# Mutating a helical minibinder against a DUF4307 protein

The target is a DUF4307 domain-containing protein.

Target sequence: MVKNAPMKRNSVLPVKPWRARIAILLLAIIGTGWLGWSAWFHSRPALTIQEIAFTITSESSTELRYEVTRREPDRPIICVLRALDSSAAVVGEVRETIPGETGKAASSTAARRTIIATLGRAAFVKVDRCWVTR

Starting binder: SAERLRRLREKRAELREILRTLNGAIHYNNRRFAELTEELRRAEDRDPELARVLRAGIQETEQNIRQLDAAADQFWDRSVAVLEEIKRLEA

Predicted starting complex, target first:
Amino acid sequence: MVKNAPMKRNSVLPVKPWRARIAILLLAIIGTGWLGWSAWFHSRPALTIQEIAFTITSESSTELRYEVTRREPDRPIICVLRALDSSAAVVGEVRETIPGETGKAASSTAARRTIIATLGRAAFVKVDRCWVTR
Amino acid sequence: SAERLRRLREKRAELREILRTLNGAIHYNNRRFAELTEELRRAEDRDPELARVLRAGIQETEQNIRQLDAAADQFWDRSVAVLEEIKRLEA
């Protein structure tokens, strides 16, 4: 035997109290502001890398031109550059240090041109990772 | 001056776009070189006329890469000079 429980009618357009509308609006503003502020902090990287161009100059040599922008320009950076062959195997690797720059206020862009020696012809080059030291 | 700084930033953006285009062309020629080299390896002992055509194509591709790299060097040097002037004006 199935008995329908008495259904409470959803309140259809009661006089909404002014306080409830204000409270909902304030919570939405606070929640949106908190979410936006949190996303803004988590989305601002300390370090941005732009690979500009690379050239495979010979069977054993590759050149990479890249730029690094750092949030703290006075902090040194270490970058690992890798040259890969057509099967994605690493055929060359360079670790280089980019020194800190003084006199910058917000961010600093350093332009780099680096030669990577390889054990065979590379097919492409990338900046594998960079990180701030000290 | 704010106007000079703005103009220099626009010039740097233009140079970076040129370098992006050159990099795409270099990347295409590197892939083409790899393709032609593999085809040559397969054909070298079996089809002398095809091998001759493939070697010419490889040589042309290498020449393209050298010319594109020389152009990329020139635009890179200009881009770095513009960046250094921007840094000087911001200091």

Every structure here is a prediction, and every binding outcome is inferred from those models rather than measured.

## Trial 1: R12T

R12T, in the binder's first helix, makes predicted binding much weaker, so the starting design remains the incumbent (the best so far). R12 forms a salt bridge with target E67, while the mutant cannot be placed reliably on the target. Threonine has neither arginine's charge nor its reach, which suggests that this bridge matters.

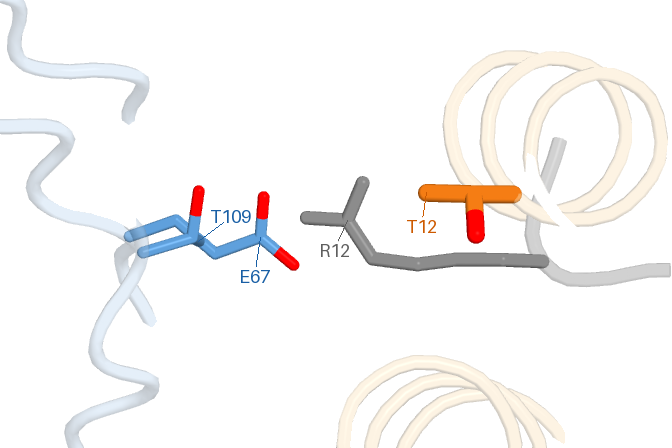
R12T near target E67 and T109, with the old side chain in gray, the new one in orange and target residues in blue. Dashes in these pictures mark polar contacts in a single prediction; some don't hold up in repeat predictions, and the text doesn't count them.

## Trial 2: I26V+W76D

With I26V in helix 1 and W76D in helix 2, predicted binding is far weaker, and no convincing complex emerges. I26 only grazes target F54 and T55, but W76 lies across target I52, R65, E67, A111 and R112. Aspartate removes that broad aromatic surface and puts a negative charge near target E67. W76D is the likelier cause, though the mutations are not tested separately.

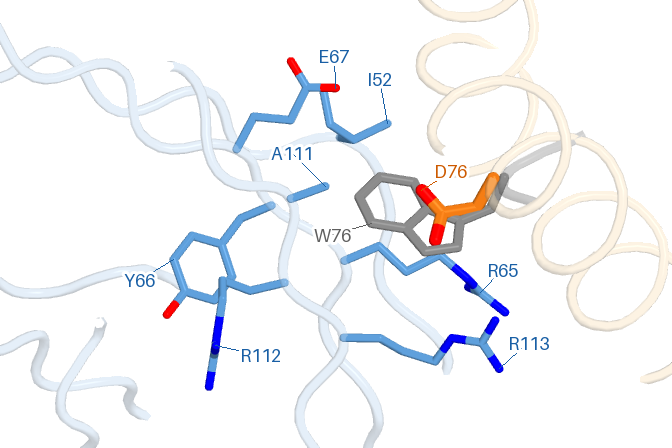
W76D laid onto the earlier pose, with target I52, R65, E67, A111 and R112 among the residues drawn.

## Trial 3: A72R

Predicted binding is much weaker with A72R in helix 2. The alanine makes only glancing contact with target R65. The mutant's placement is uncertain, but a long, positive side chain could both crowd and repel that arginine.

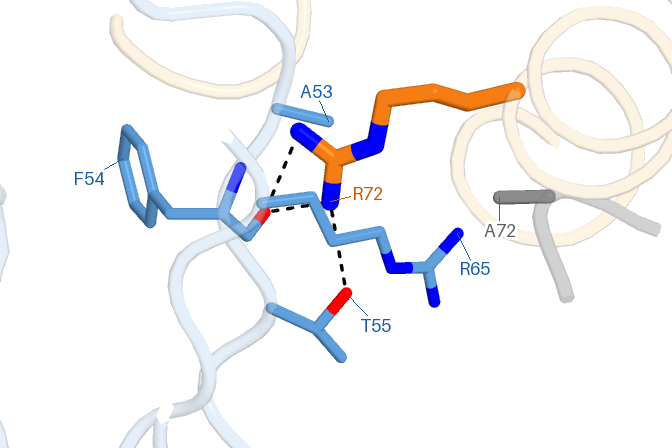
A72R with target A53, F54, T55 and R65.

## Trial 4: L19A

L19A in helix 1 weakens predicted binding. Leucine rests against target I52, whereas alanine hardly reaches it. The lost hydrophobic contact is the natural explanation.

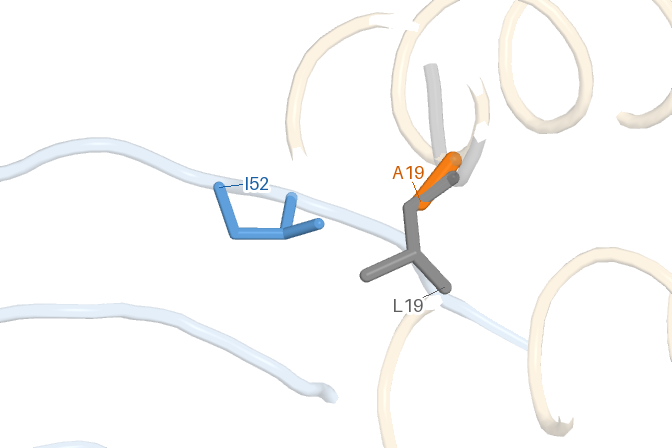
L19A beside target I52.

## Trial 5: R16L

R16L in helix 1 gives stronger predicted binding and becomes the incumbent. The binder gives up a hydrogen bond to target Q50 and a salt bridge to target E67, and the leucine settles against target I52. Covering that nonpolar side chain may be worth more than the polar contacts, especially as binder R12 already pairs with target E67.

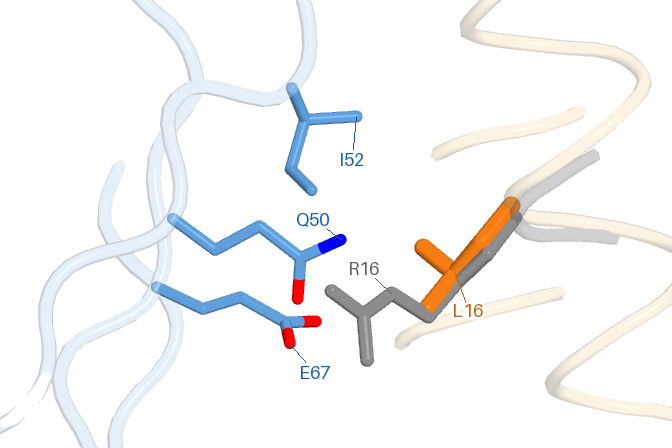
R16L with target Q50, I52 and E67.

## Trial 6: N23I+L83H

Combining N23I in helix 1 with L83H in helix 2 leaves predicted binding far weaker, with no dependable pose. N23 touches target A53 and hydrogen-bonds to the backbone of target F54, a bond that isoleucine's side chain cannot make. L83 sits against target T109, where the more polar histidine may fit poorly. Either mutation could be responsible.

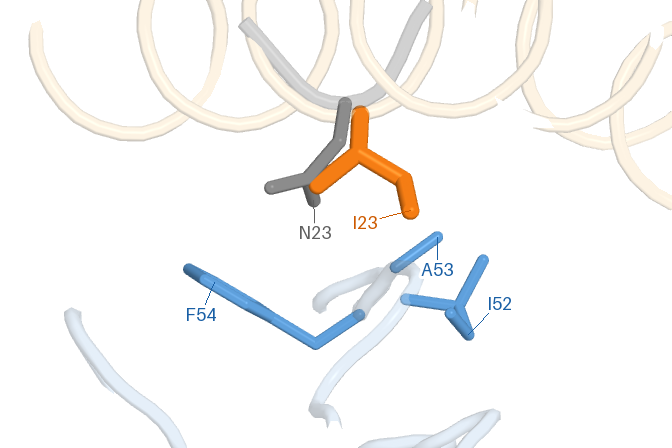
N23I laid onto the earlier pose, with target I52, A53 and F54.

## Trial 7: F33W+S79K

For F33W in helix 1 plus S79K in helix 2, predicted binding is weaker. Tryptophan leans on target R121 as phenylalanine does, and lysine turns serine's marginal contact with target E67 into a salt bridge. These contacts look favorable and do not explain the decline.

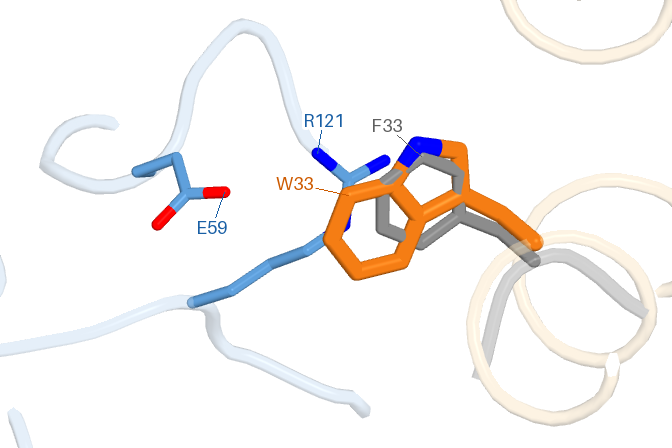
F33W with target E59 and R121.

## Trial 8: S79V+V80W

The neighboring helix 2 mutations S79V+V80W make predicted binding much weaker. In the incumbent, S79 just brushes target E67, and V80 does the same to target A111. Tryptophan may be too bulky here, or valine may be a poor neighbor for the target's glutamate, but there is no trustworthy mutant pose to check.

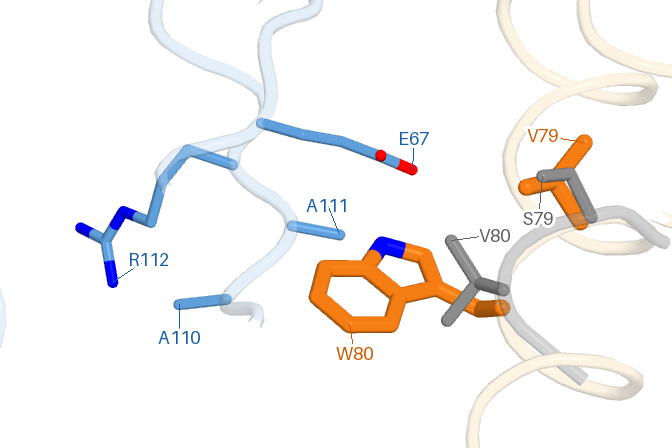
S79V+V80W laid onto the earlier pose, with target E67, A110, A111 and R112.

## Trial 9: L19E+R20D

L19E+R20D puts two acids into helix 1, and predicted binding is far weaker. L19 normally covers target I52, while R20 lightly touches target Q50. The mutant has no reliable placement. A charge facing isoleucine is probably costly, in keeping with the hydrophobic preference suggested by L19A, although R20D may contribute.

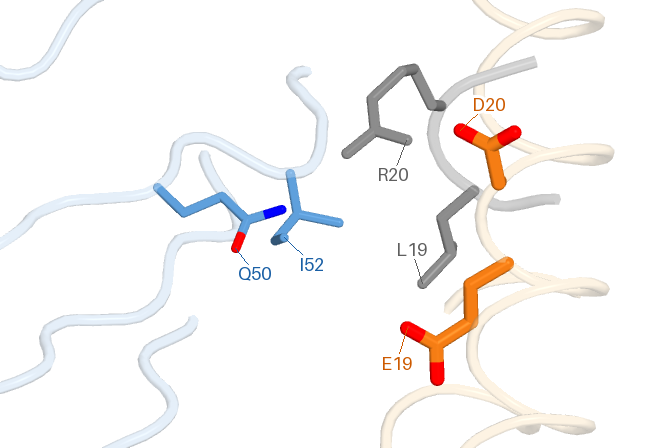
L19E+R20D with target Q50 and I52.

## Trial 10: L83F

L83F alone, in helix 2, yields much weaker predicted binding. Leucine contacts target T109, but with phenylalanine the docking becomes uncertain. Both are hydrophobic, so shape is the likely problem. This also raises the possibility that the histidine ring hurts in trial 6.

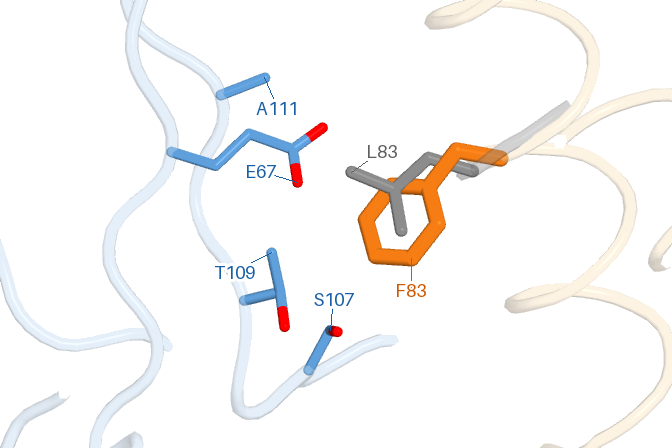
L83F with target E67, S107, T109 and A111.

## Trial 11: L16R+D69N

Predicted binding is weaker when the helix 1 reversion L16R comes with D69N in helix 2. R16 regains its bonds to target Q50 and E67 in place of leucine's contact with target I52. N69 still touches target T55 but loses the hydrogen bond to it and the salt bridge to target R65, while shedding a like-charge approach to target E63.

Elsewhere, binder N23 loses its bond to the target backbone and meets target I52, binder I26 meets target F54, and binder N30 shifts from target I56 to F54. Trial 5 already favors leucine at 16, so the effect of D69N is unclear.

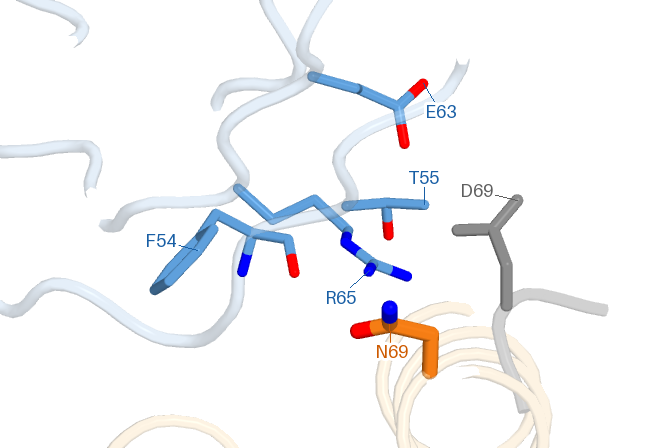
D69N with target F54, T55, E63 and R65.

## Trial 12: I26K+R31M

I26K+R31M, both in helix 1, strengthens predicted binding, and the pair joins R16L in the incumbent. Where I26 rests on target T55, K26 lies along target F54 and hydrogen-bonds to its backbone, though its charge comes close to target R65. R31 has no consistent partner, whereas M31 reaches target S86.

Binder N30 also moves from target I56 to A123, and binder D69 loses both its hydrogen bond to target T55 and its proximity to target E63. Either mutation's new contacts could account for the gain.

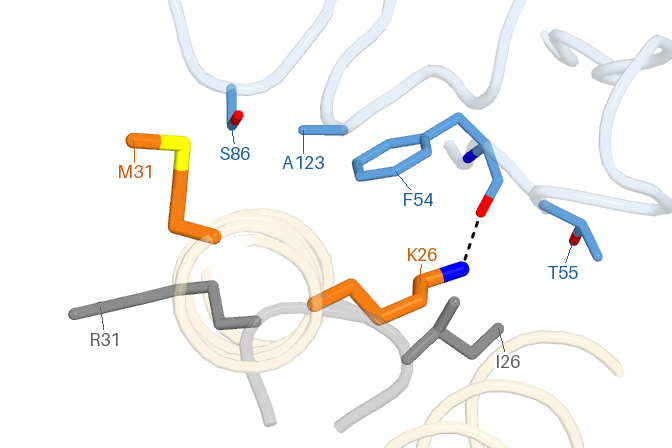
I26K+R31M with target F54, T55, S86 and A123.

## Trial 13: L15Y

L15Y in helix 1 leaves predicted binding essentially unchanged and is not kept. Neither side chain makes lasting contact with the target, which probably explains the indifference.

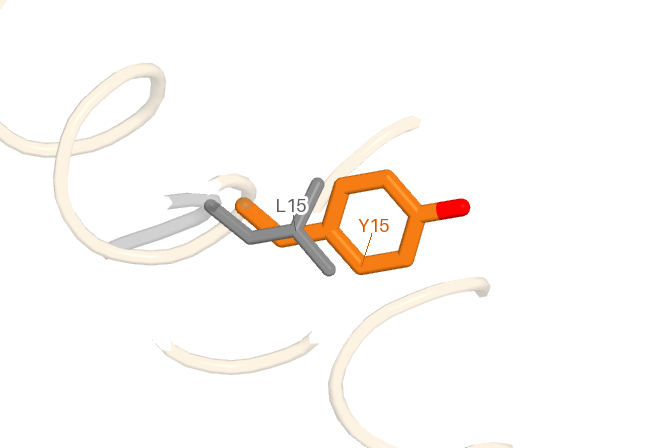
L15Y, with no target residue near enough to draw.

## Trial 14: L16K+N30F

With L16K+N30F in helix 1, predicted binding becomes much weaker. K16 trades contact with target I52 for a salt bridge to target E67, resembling the less favorable arginine. F30 touches target F54, I56 and A123 but lacks asparagine's hydrogen bond to the backbone of target A123. Binder F33 also loses target R121. The added aromatic contacts apparently fail to offset these losses, though neither mutation can be singled out.

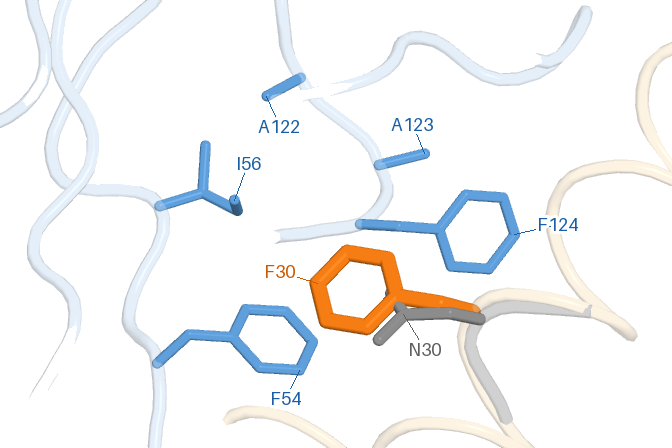
N30F with the old binder laid onto the new pose, showing target F54, I56, A122, A123 and F124.

## Trial 15: K26I+D73E

Restoring isoleucine in helix 1 with K26I, alongside D73E in helix 2, produces stronger predicted binding and a new incumbent. I26 stays against target F54, losing lysine's hydrogen bond but also its like-charge approach to target R65. D73 bridges only to target R65 at this stage, while the longer E73 reaches both target R65 and R113, despite nearing target E63.

Binder N23, M31 and W76 gain contacts with target I52, F124 and E67, respectively, and binder L16 loses target I52. Better charge matching plausibly helps, but both mutations affect it.

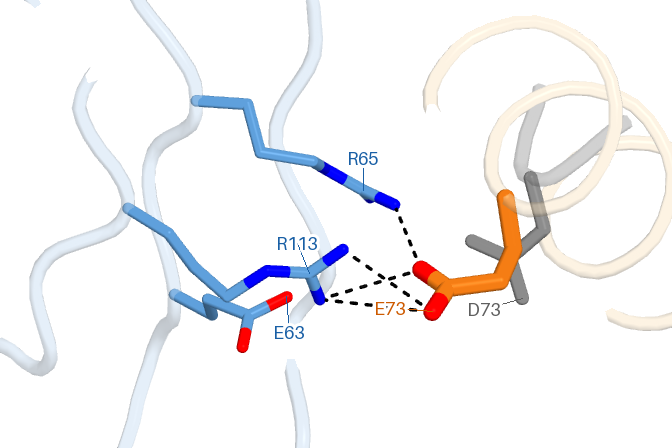
D73E with target E63, R65 and R113.

## Trial 16: H27Y

Predicted binding is stronger with H27Y in helix 1, so it is kept. Both rings lie against target F54 and F124. The larger tyrosine may fill this aromatic patch better, although the unchanged partners leave the reason open.

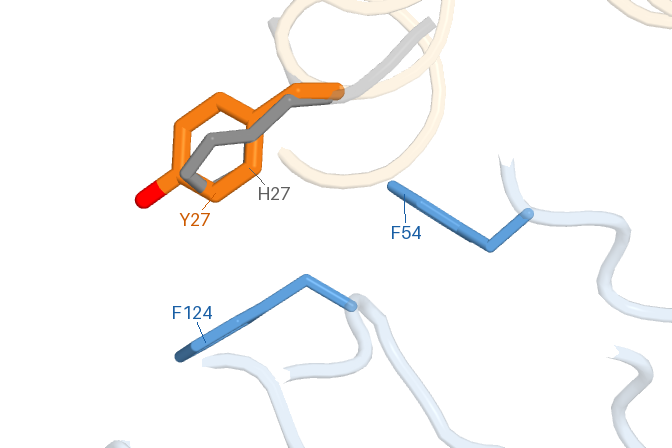
H27Y with target F54 and F124.

## The resulting design

The overall best design is R16L+H27Y+R31M+D73E, whose predicted binding is much stronger than the starting design's and whose interface is confidently modelled.

Final binder: SAERLRRLREKRAELLEILRTLNGAIYYNNMRFAELTEELRRAEDRDPELARVLRAGIQETEQNIRQLDAAAEQFWDRSVAVLEEIKRLEA

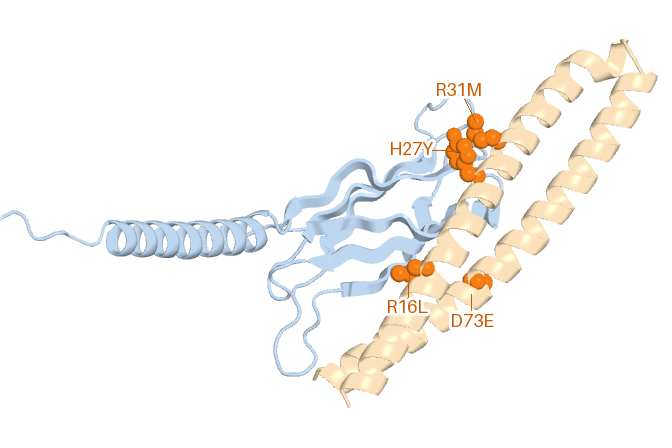
The whole final complex, with the target in pale blue, the binder in pale orange and side chains that differ from the start as orange spheres.

## What this target wants from a binder

Along helix 1, the predictions favor hydrophobic and aromatic side chains: L19 against target I52, I26 and Y27 against target F54, Y27 and M31 against target F124, and F33 against target R121. Leucine is preferred to arginine at binder position 16, even though its contact with target I52 does not persist. Binder N23 and N30 look worth keeping, but their replacements are tested only in pairs.

On helix 2, the models favor a broad aromatic at 76, spanning target I52, R65, E67 and A111, and leucine at 83 against target T109, whose backbone bonds to binder K87. The favored charges are R12 opposite target E67 and, with less direct evidence, E73 opposite target R65 and R113.

The predictions argue against shrinking binder L19, replacing R12 with a short neutral residue, or placing arginine at 72 or a ring at 83. Paired mutations also cast doubt on acids at 19 or 76 and on bulk at 30 or 80. Extra salt bridges are no guarantee either: every variant that adds one to target E67 has weaker predicted binding.